The binder covers a patch of β-strands on a Rieske domain-containing protein from Prevotellaceae, along with neighbouring loops and the edge of a helix. It is a 63-residue minibinder that meets this surface with its second and third helices and the loop that follows. All structures and binding outcomes here come from computation, not measurement.

Target: MAVLLMATACSTDPEFSAWPCRFVYDNGLHLDQTLATATNSMSRGIFCHITESVRQGAKYLVFTNSDGLSSTQRETAAESESHYQLGLSNGIIVGYQTFNTTPNGGFIAYDAQCPNCVRNGNSLGSSKYIIQMDHKGMATCPTCKRQYMLNNRGIVVNGGKDDHKLEQYALVNCTGPTGVVSVFSRQ

Starting binder: MIEEKKEELKSLSNKEFFKEFEKYMIKEFLAGKLSDDEGYELMELNQERMEKHNITLPFEYLQ

Here is the predicted structure of the unmutated complex.
């Protein structure tokens, strides 16, 4: 009885991360071009790494995309008070995969940390685990050298059979380069 | 409060749903008026609407 109810798609998401993510960003307000390139469904295969930094008491979002752009945007007071959670300490990566997939049109969000290095227990939140994007849709962990396909749900290419793909966040929404980007982990 | 908003959203056409969802999420979430759970519930509702109607690019309803 309960098994049938729990077999519905919304009750089991083994492919989605439980790592924290809670992010809503109105790029109609900010017009950040680094983010806009990755949130444009007409420019698929370009991904943007989003992190938060604090400098002298002010919060900033730092955008770096796989097309070579970077930018920094100071958070508004409202944004700072919303207390963004951008993955497990090192931010998230968002973009449209090269092929359209339902329901999100190929829009996807990953944690920016190498899942295999984090799980091996060396340390959480280390910058040495931030995957490095190239312009061809691949991301490489600088520590373990595993390569991940950003355009194919983060699968590892040169790993062993037990290696984990990138942590993917289940709840995403994107309304365009001057629209709203929303990324939430499923609770 | 959030239950009333969810019922309002559920009653909307697809065109009105995505417009109202975006407006409400921006206004209320970024103003700190939604709890974490309420934000997750709104995102789930949006994803359910897209899946039910095979919608891939909701911004096509935003003008």
């Amino acid at each position: 009885m309960a098994v049938l109810l729990m077999a519905t798609a919304c009750s089991t998401d083994p492919e989605f991360s439980a790592w924290p993510c809670r992010f809503v960003y109105d790029n109609g307000l900010h017009l950040d071009q680094t983010l806009a390139t990755a949130t444009n469904s007409m420019s698929r295969g370009i991904f943007c790494h989003i992190t938060e930094s604090v400098r002298q008491g002010a919060k900033y979002l730092v955008f770096t995309n796989s097309d070579g752009l970077s930018s920094t945007q100071r958070e508004t007071a409202a944004e700072s008070e919303s207390h963004y959670q951008l993955g497990l300490s090192n931010g998230i990566i968002v973009g449209y995969q090269t092929f359209n997939t339902t329901p999100n049109g190929g829009f996807i969000a990953y944690d920016a940390q190498c899942p295999n290095c984090v799980r091996n227990g060396n340390s959480l939140g280390s910058s040495k685990y931030i995957i490095q994007m190239d312009h061809k849709g691949m991301a490489t962990c600088p520590t373990c050298k595993r390569q991940y396909m950003l355009n194919n749900r983060g699968i590892v290419v040169n790993g062993g059979k037990d290696d984990h793909k990138l942590e993917q966040y289940a709840l995403v929404n994107c309304t365009g380069p001057t629209g709203v980007v929303s990324v939430f982990s499923r609770q | 409060m959030i239950e009333e908003k969810k019922e309002e959203l559920k009653s909307l056409s697809n065109k009105e749903f995505f417009k109202e969802f975006e407006k409400y999420m921006i206004k209320e979430f970024l103003a700190g008026k939604l709890s974490d759970d309420e934000g997750y519930e709104l995102m789930e509702l949006n994803q359910e609407r897209m899946e039910k109607h095979n919608i891939t690019l909701p911004f096509e309803y935003l003008q």

Each round makes replacements in the baseline, the best design so far, and is compared with it. Replaced residues always belong to the binder, and their contact partners to the target.

Problem: What is your best estimate of how Phe29→Asp with Gln47→Phe affects binding?

Solution: It weakens it greatly, by this estimate, and no reliable pose emerges. In the baseline, Phe29 on the second helix rests against the target's Arg22, Val24, Ser82 and Phe184, while Gln47 on the third lies against Pro103 and Leu171. A small charged aspartate probably cannot stand in for a ring on that partly nonpolar surface, though either replacement could be responsible.

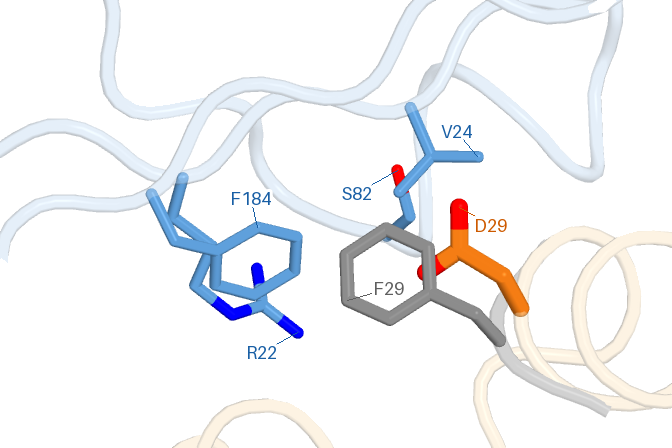
Phe29→Asp is laid onto the baseline pose near Arg22, Val24, Ser82 and Phe184, with the old side chain gray, the new one orange and target residues blue. Here and below, any dashes link polar atoms that lie close in one sampled model; the text follows the consensus of the predictions, so the two can differ.

Problem: How is a variant with Phe29→Gln, Met43→Trp and Thr56→Gln predicted to bind compared with the baseline?

Solution: Far more weakly, in the prediction, with no trustworthy placement. Met43 on the third helix fits among the target's Leu171, Val172, Ser182 and Phe184, where a rigid tryptophan may be too bulky. The Phe29 ring is lost too, and Thr56, a loop residue touching the target's Thr102 and Gly105, changes alongside them.

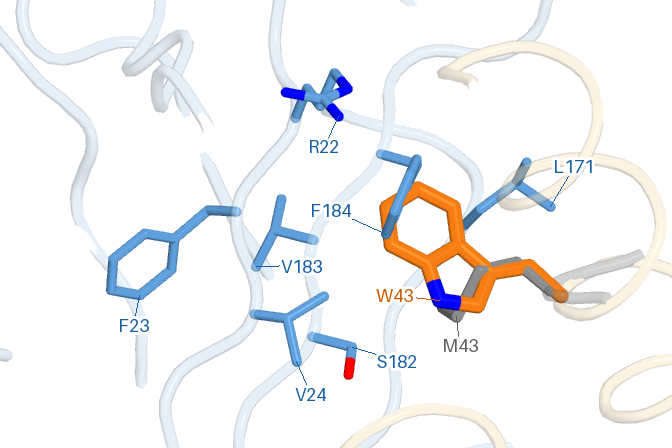
Met43→Trp is laid onto the baseline pose near Val24, Leu171, Ser182 and Phe184.

Problem: Does the Glu22→Arg, Glu51→Leu variant bind more tightly than the baseline in the model?

Solution: No, the modelled binding is less tight, and the pose is uncertain. Glu22 on the second helix hydrogen-bonds to the target's Thr175 and touches Val180; Glu51 on the third leans on Pro103. Arginine is longer and cannot accept a hydrogen bond through its side chain as glutamate can, which may matter here.

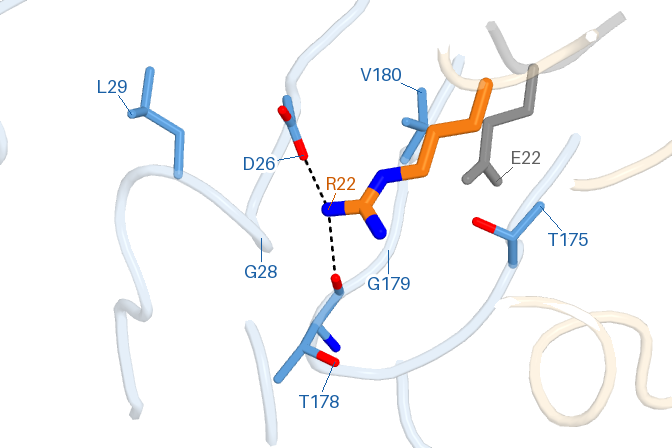
Glu22→Arg is shown near the target's Asp26, Thr175 and Val180.

Problem: Are Asn46→Ser, Gln47→Ala and Thr56→Ser expected to increase affinity?

Solution: No; a decrease is expected, and the binder has no dependable pose. Each side chain gets smaller. Asn46 on the third helix hydrogen-bonds to the target's Asn173, which serine may not reach, and alanine offers Pro103 and Leu171 less surface than glutamine. The bond from Thr56 to the target's Gly105 joins backbones, so serine could in principle keep it.

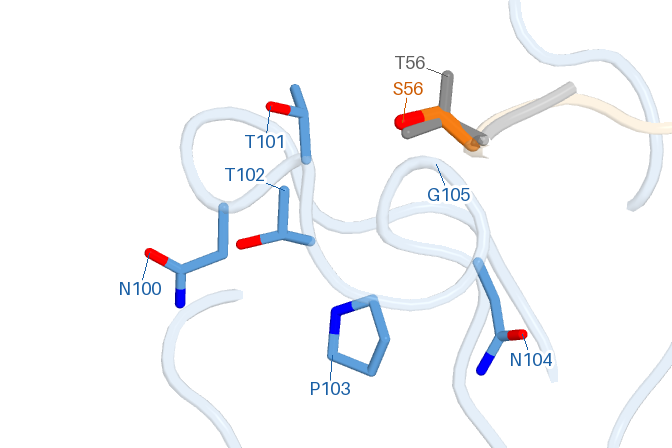
Thr56→Ser is shown beside the target loop containing Thr102, Pro103 and Gly105.

Problem: A quick check on Met43→Ser, Glu44→Leu and Ile55→Tyr: predicted gain, loss or wash?

Solution: A large predicted loss, with no convincing pose. Serine probably leaves much of the space around Met43 unfilled, and leucine cannot keep the salt bridge from Glu44, next along the helix, to the target's Arg186. The loop residue Ile55 only grazes Pro103 in the baseline, so its part is unclear.

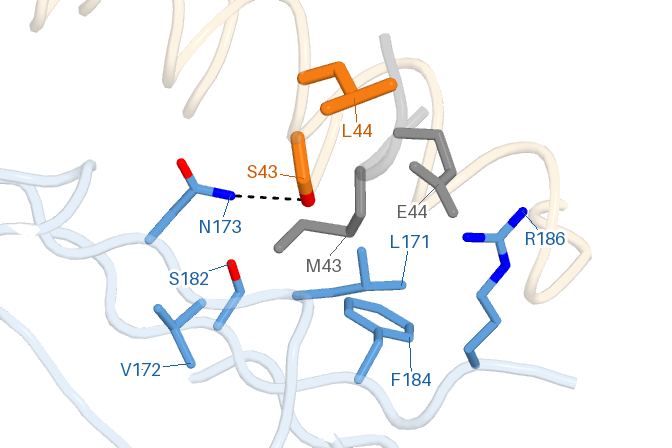
Met43→Ser and Glu44→Leu are shown near Leu171, Val172, Phe184 and Arg186.

Problem: Would you estimate that Phe29→Gly, Tyr40→Leu and Phe59→Arg strengthen, weaken or preserve binding?

Solution: They weaken it sharply, by this estimate, leaving the placement unresolved. All remove aromatic rings from the interface: Tyr40 on the third helix lies against the target's Phe184 and Gln187, and Phe59 in the loop against Thr175. Glycine at 29 offers no side chain and may also loosen its helix.

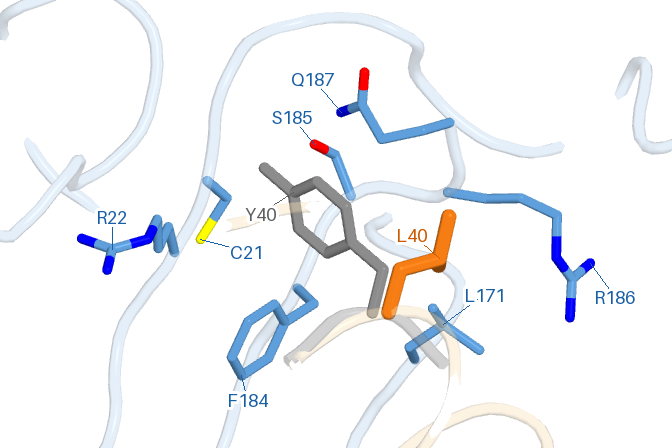
Tyr40→Leu is laid onto the baseline pose near Phe184, Arg186 and Gln187.

Problem: How does predicted binding change with Tyr40→Arg, Met50→Ile and Thr56→Lys?

Solution: The variant is predicted to bind more tightly and becomes the baseline. Arg40 gives up the tyrosine's contact with Phe184 but lies along the target's Leu171, Arg186 and Gln187, hydrogen-bonding to the backbone of Ser185 and Gln187. A long hydrogen-bond donor plausibly suits this exposed chain end.

Ile50, on the third helix, leaves Pro103 and only brushes Asn104 and Asn173. Lys56 keeps the backbone bond to Gly105 without the threonine's packing. Elsewhere, the binder's Gln47 gains a hydrogen bond to Asn104, and its Glu51 comes away from Pro103. No single replacement can be given the credit.

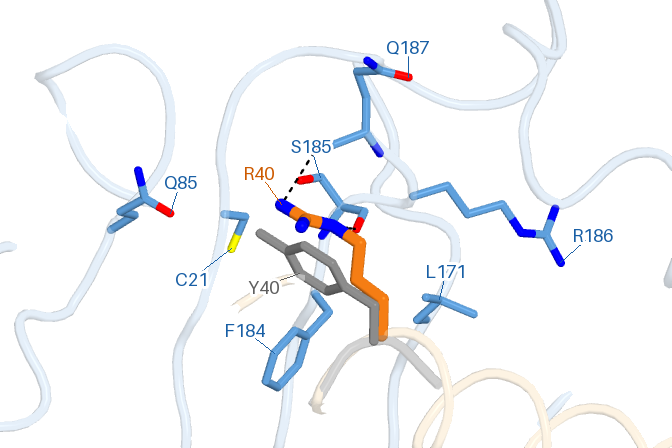
Tyr40→Arg is shown with the target's Leu171, Ser185, Arg186 and Gln187.

Problem: Is the Ile26→Trp, Asn46→Ser, Gln47→Ile variant computed to bind more tightly than the baseline?

Solution: No, it is computed to bind far less tightly, without a credible pose. Ile26 on the second helix sits against the target's Val180, where tryptophan may crowd the interface. The other replacements remove the amides that hydrogen-bond to the target's Asn173 and Asn104.

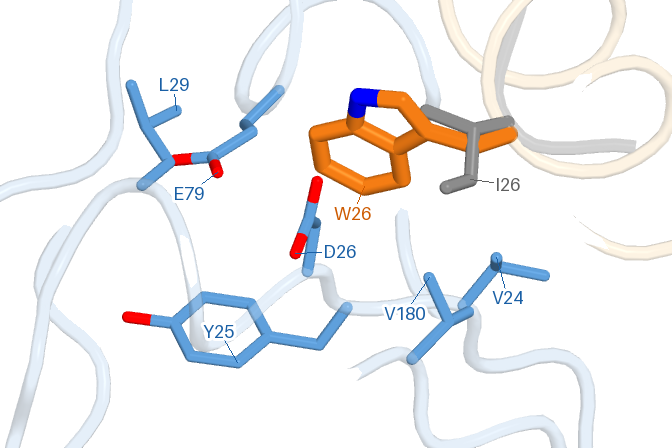
Ile26→Trp is shown near the target's Val24, Leu29 and Val180.

Problem: Should we expect higher affinity from Asn14→Asp, Ile26→Val and Leu57→Glu?

Solution: Yes, an increase is expected, and these replacements are carried forward. In the loop, Leu57 only skims the target's Ser41, Arg44, Tyr96 and Gly105, whereas Glu57 forms a salt bridge with that arginine. The smaller Val26 still touches Val180, and the binder's Gln47 now rests on Leu171. Position 14, on the second helix, has no lasting target contact either way. The new charge pair may help, but it is not tested alone.

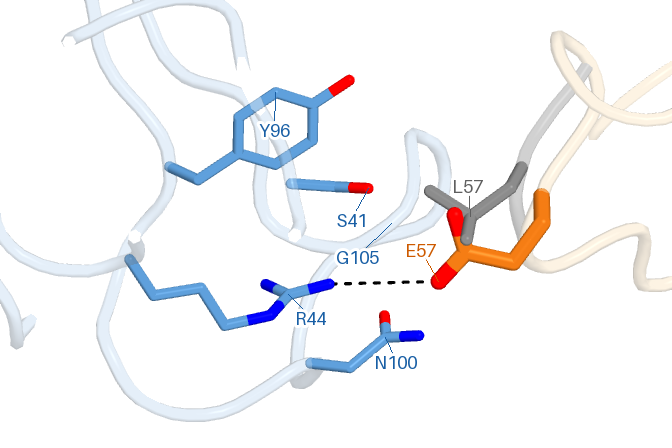
Leu57→Glu is shown with the target's Ser41, Arg44 and Tyr96.

Problem: For Glu44→Ala, Asn46→Arg and Lys56→Arg, is the prediction a gain, a loss or a wash?

Solution: A heavy predicted loss, and the pose cannot be trusted. Alanine removes the salt bridge to the target's Arg186 and probably much of the packing on Leu171. Arginine at 46 may be too long to reproduce the bond to Asn173. Position 56 holds the target through its backbone, so its contacts say little about this result.

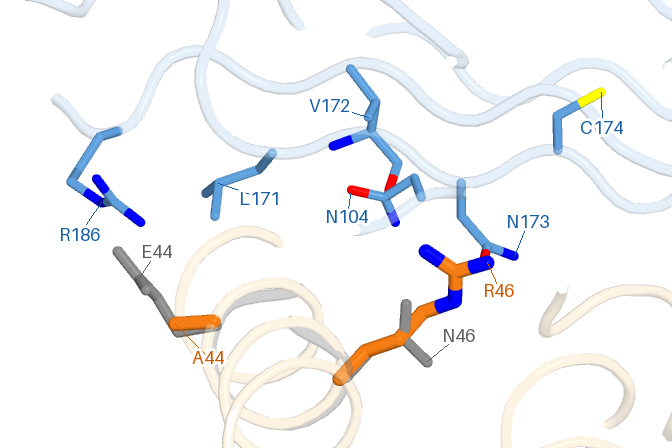
Asn46→Arg and Glu44→Ala are laid onto the baseline pose near Leu171, Asn173 and Arg186.

Problem: What effect on binding would you estimate for Phe29→Gly with Arg40→Leu?

Solution: It weakens greatly, by this estimate, with no well-defined pose. Phe29, which in this baseline also touches the target's Tyr84, again loses its whole side chain. Leucine at 40 is shorter than arginine and has no polar tip to offer around Arg186 and Gln187. Either loss could explain the result.

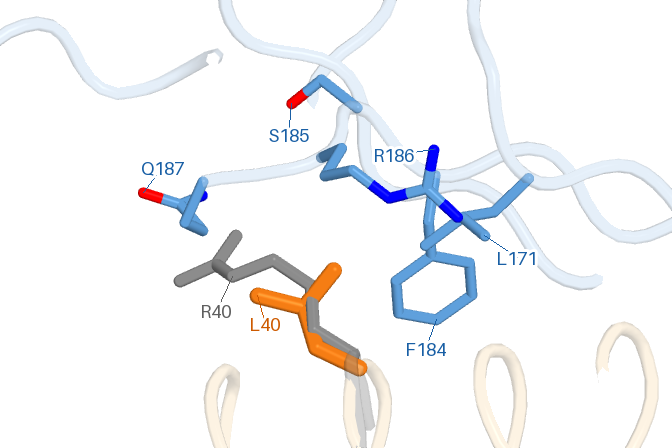
Arg40→Leu is shown near the target's Ser185, Arg186 and Gln187.

Problem: How does the modelled binding of a Phe29→Tyr, Glu44→Asp, Leu62→Lys variant compare with the baseline?

Solution: It is modelled as much weaker, and its position is uncertain. Tyrosine adds only a hydroxyl, but the site around Phe29 may have no room or partner for it. Aspartate keeps the charge facing the target's Arg186 with less reach, and lysine puts a charge where Leu62, near the binder's end, touches Thr175. The cause cannot be separated out.

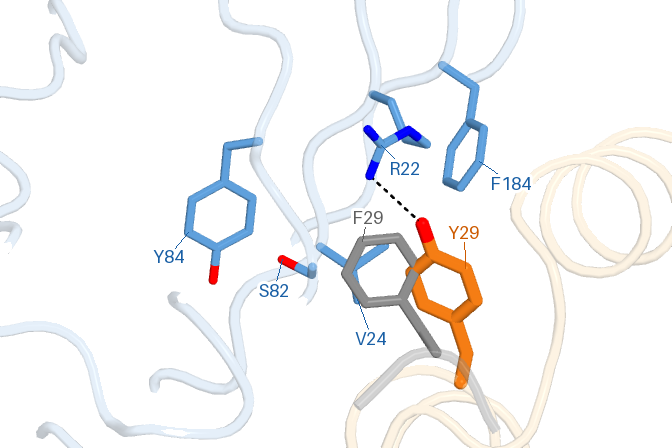
Phe29→Tyr is shown among Arg22, Val24, Ser82, Tyr84 and Phe184.

Problem: Do Asp36→Asn, Met43→Phe and Glu44→Asp give tighter predicted binding?

Solution: No, predicted binding is far less tight, and no reliable pose is found. Asparagine removes the charge that pairs Asp36, on the third helix, with the target's Arg22, and the acid at 44 is shortened again. Phenylalanine keeps position 43 nonpolar, but together with the tryptophan and serine results this hints that methionine's size and flexibility matter.

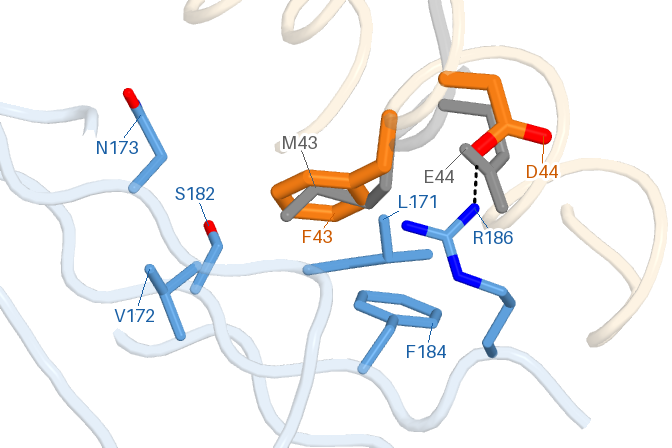
Met43→Phe and Glu44→Asp are shown near Leu171, Ser182, Phe184 and Arg186.

Problem: Is Glu22→Asn with Phe59→Pro expected to raise affinity?

Solution: Yes, a rise is expected, and this variant is the new baseline. Asn22 hydrogen-bonds to the target's Asn173 instead of Thr175, still touching Thr175 but no longer Val180. An amide both donates and accepts hydrogen bonds, which may suit an asparagine partner.

Pro59 gives up the phenylalanine's contacts with Ser41 and Thr175. The binder's Ile50 settles against Asn104, while its Glu57 loses the salt bridge to the target's Arg44, so that pairing appears dispensable. The contacts alone do not clearly explain the gain.

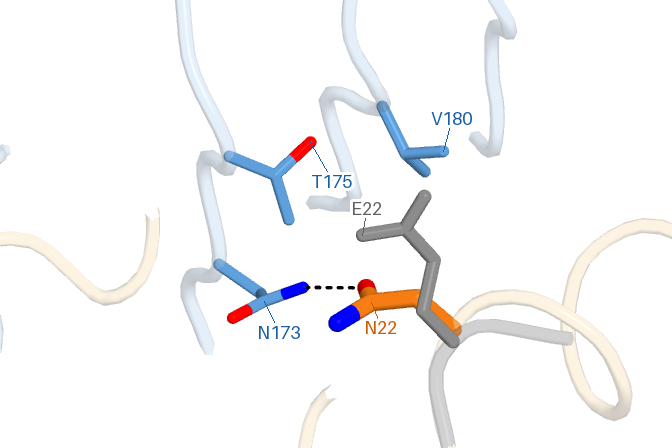
Glu22→Asn is shown with the target's Asn173, Thr175 and Val180.

Problem: A quick prediction for Asn22→Asp, Leu30→Glu and Glu60→Ala: gain, loss or wash?

Solution: A large predicted loss, and the binder shifts on the target. Leu30 on the second helix lies against the target's Ala78 and Glu79. Glu30 still touches Ala78 but brings its negative charge close to Glu79, so repulsion is a likely contributor. Asp22 keeps the bond to Asn173 and touches Val180 in place of Thr175. Ala60, in the loop, loses only a faint contact with Ser41.

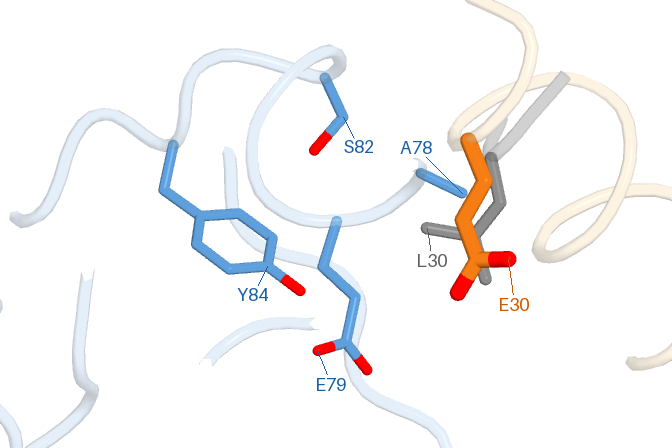
Leu30→Glu is shown near the target's Ala78, Glu79 and Ser82.

Problem: By your estimate, do Arg40→Tyr, Ile50→Ala and Gln63→Asn strengthen, weaken or preserve binding?

Solution: They weaken it considerably, by this estimate. Tyr40 returns to the target's Phe184 and Gln187, losing the arginine's contact with Arg186 and its bond to the Ser185 backbone. Ala50 touches Pro103 rather than Asn104, and the terminal Asn63 loses a marginal contact with Thr175. The binder's Asn46 also stops bonding to Asn173. The lost hydrogen bonds may account for the decline.

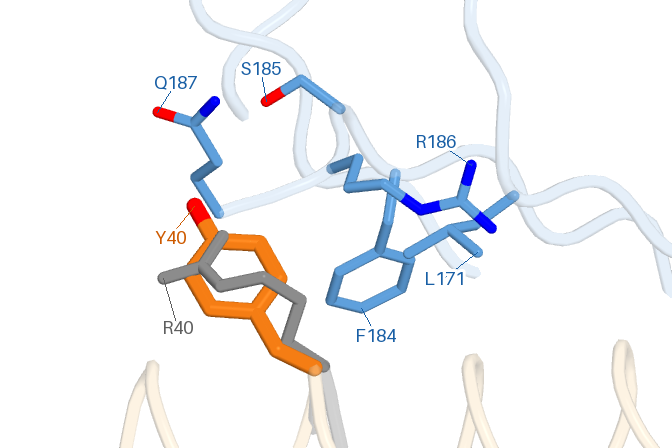
Arg40→Tyr is shown beside Phe184, Ser185, Arg186 and Gln187.

Problem: How is a variant with Glu44→Asp, Gln47→Phe and Lys56→Arg predicted to bind relative to the baseline?

Solution: Much more weakly, in the prediction. Asp44 retains both the Leu171 contact and the Arg186 salt bridge, so a broken charge pair is not the explanation. Phe47 lies on the target's Leu171 and Arg186 but cannot make the glutamine's hydrogen bond to Asn104. Arg56 trades a backbone bond with Asn100 for a bond to the Thr102 backbone and contacts with Thr102 and Pro103. The binder's Asn46 again loses Asn173, suggesting that extra packing does not make up for these polar links.

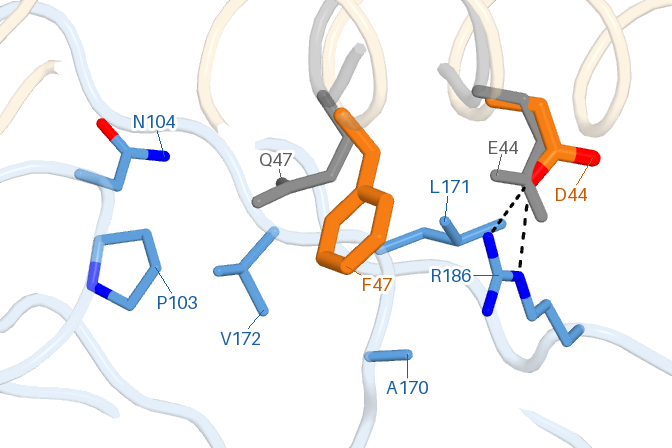
Gln47→Phe and Glu44→Asp are shown near Pro103, Asn104, Leu171 and Arg186.

The best design overall comes from the round that introduces Glu22→Asn and Phe59→Pro. It also carries Tyr40→Arg, Met50→Ile, Thr56→Lys, Asn14→Asp, Ile26→Val and Leu57→Glu. It is predicted to bind far better than the starting binder, with a confidently modelled interface.

Final binder: MIEEKKEELKSLSDKEFFKEFNKYMVKEFLAGKLSDDEGRELMELNQERIEKHNIKEPPEYLQ

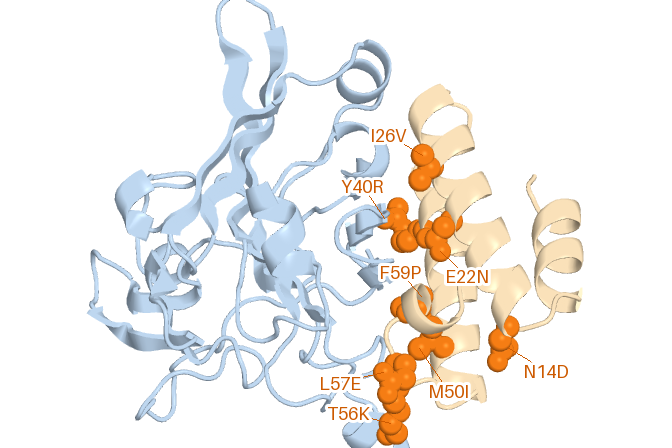
The final complex shows the target in pale blue and the binder in pale orange, with side chains that differ from the start as orange spheres.

Because replacements always come in groups, the preferences at single positions are inferences. The predictions favor a nonpolar core on the target's strands: binder Phe29 against Val24, Tyr84 and Phe184, a flexible Met43 among Leu171, Val172 and Phe184, Met25 on Phe184, and a modest side chain such as Val26 on Val180. Binder Leu30 covers the helix edge at Ala78 and Glu79.

Around that core, they favor matched polar groups. Binder acids at 36 and 44 meet the target's Arg22 and Arg186, and an arginine at 40 reaches the Ser185 backbone. Binder amides at 22 and 46 bond to Asn173, and one at 47 to Asn104. Along the same target loop, binder Ile50 and Glu51 rest on Asn104 and Pro103, and the Lys56 backbone bonds to Asn100.

The predictions argue against replacing Phe29 or Met43, even with aromatic residues, and against a bulky ring at 26, an acid at 30 facing the target's Glu79, or giving up the amides at 46 and 47.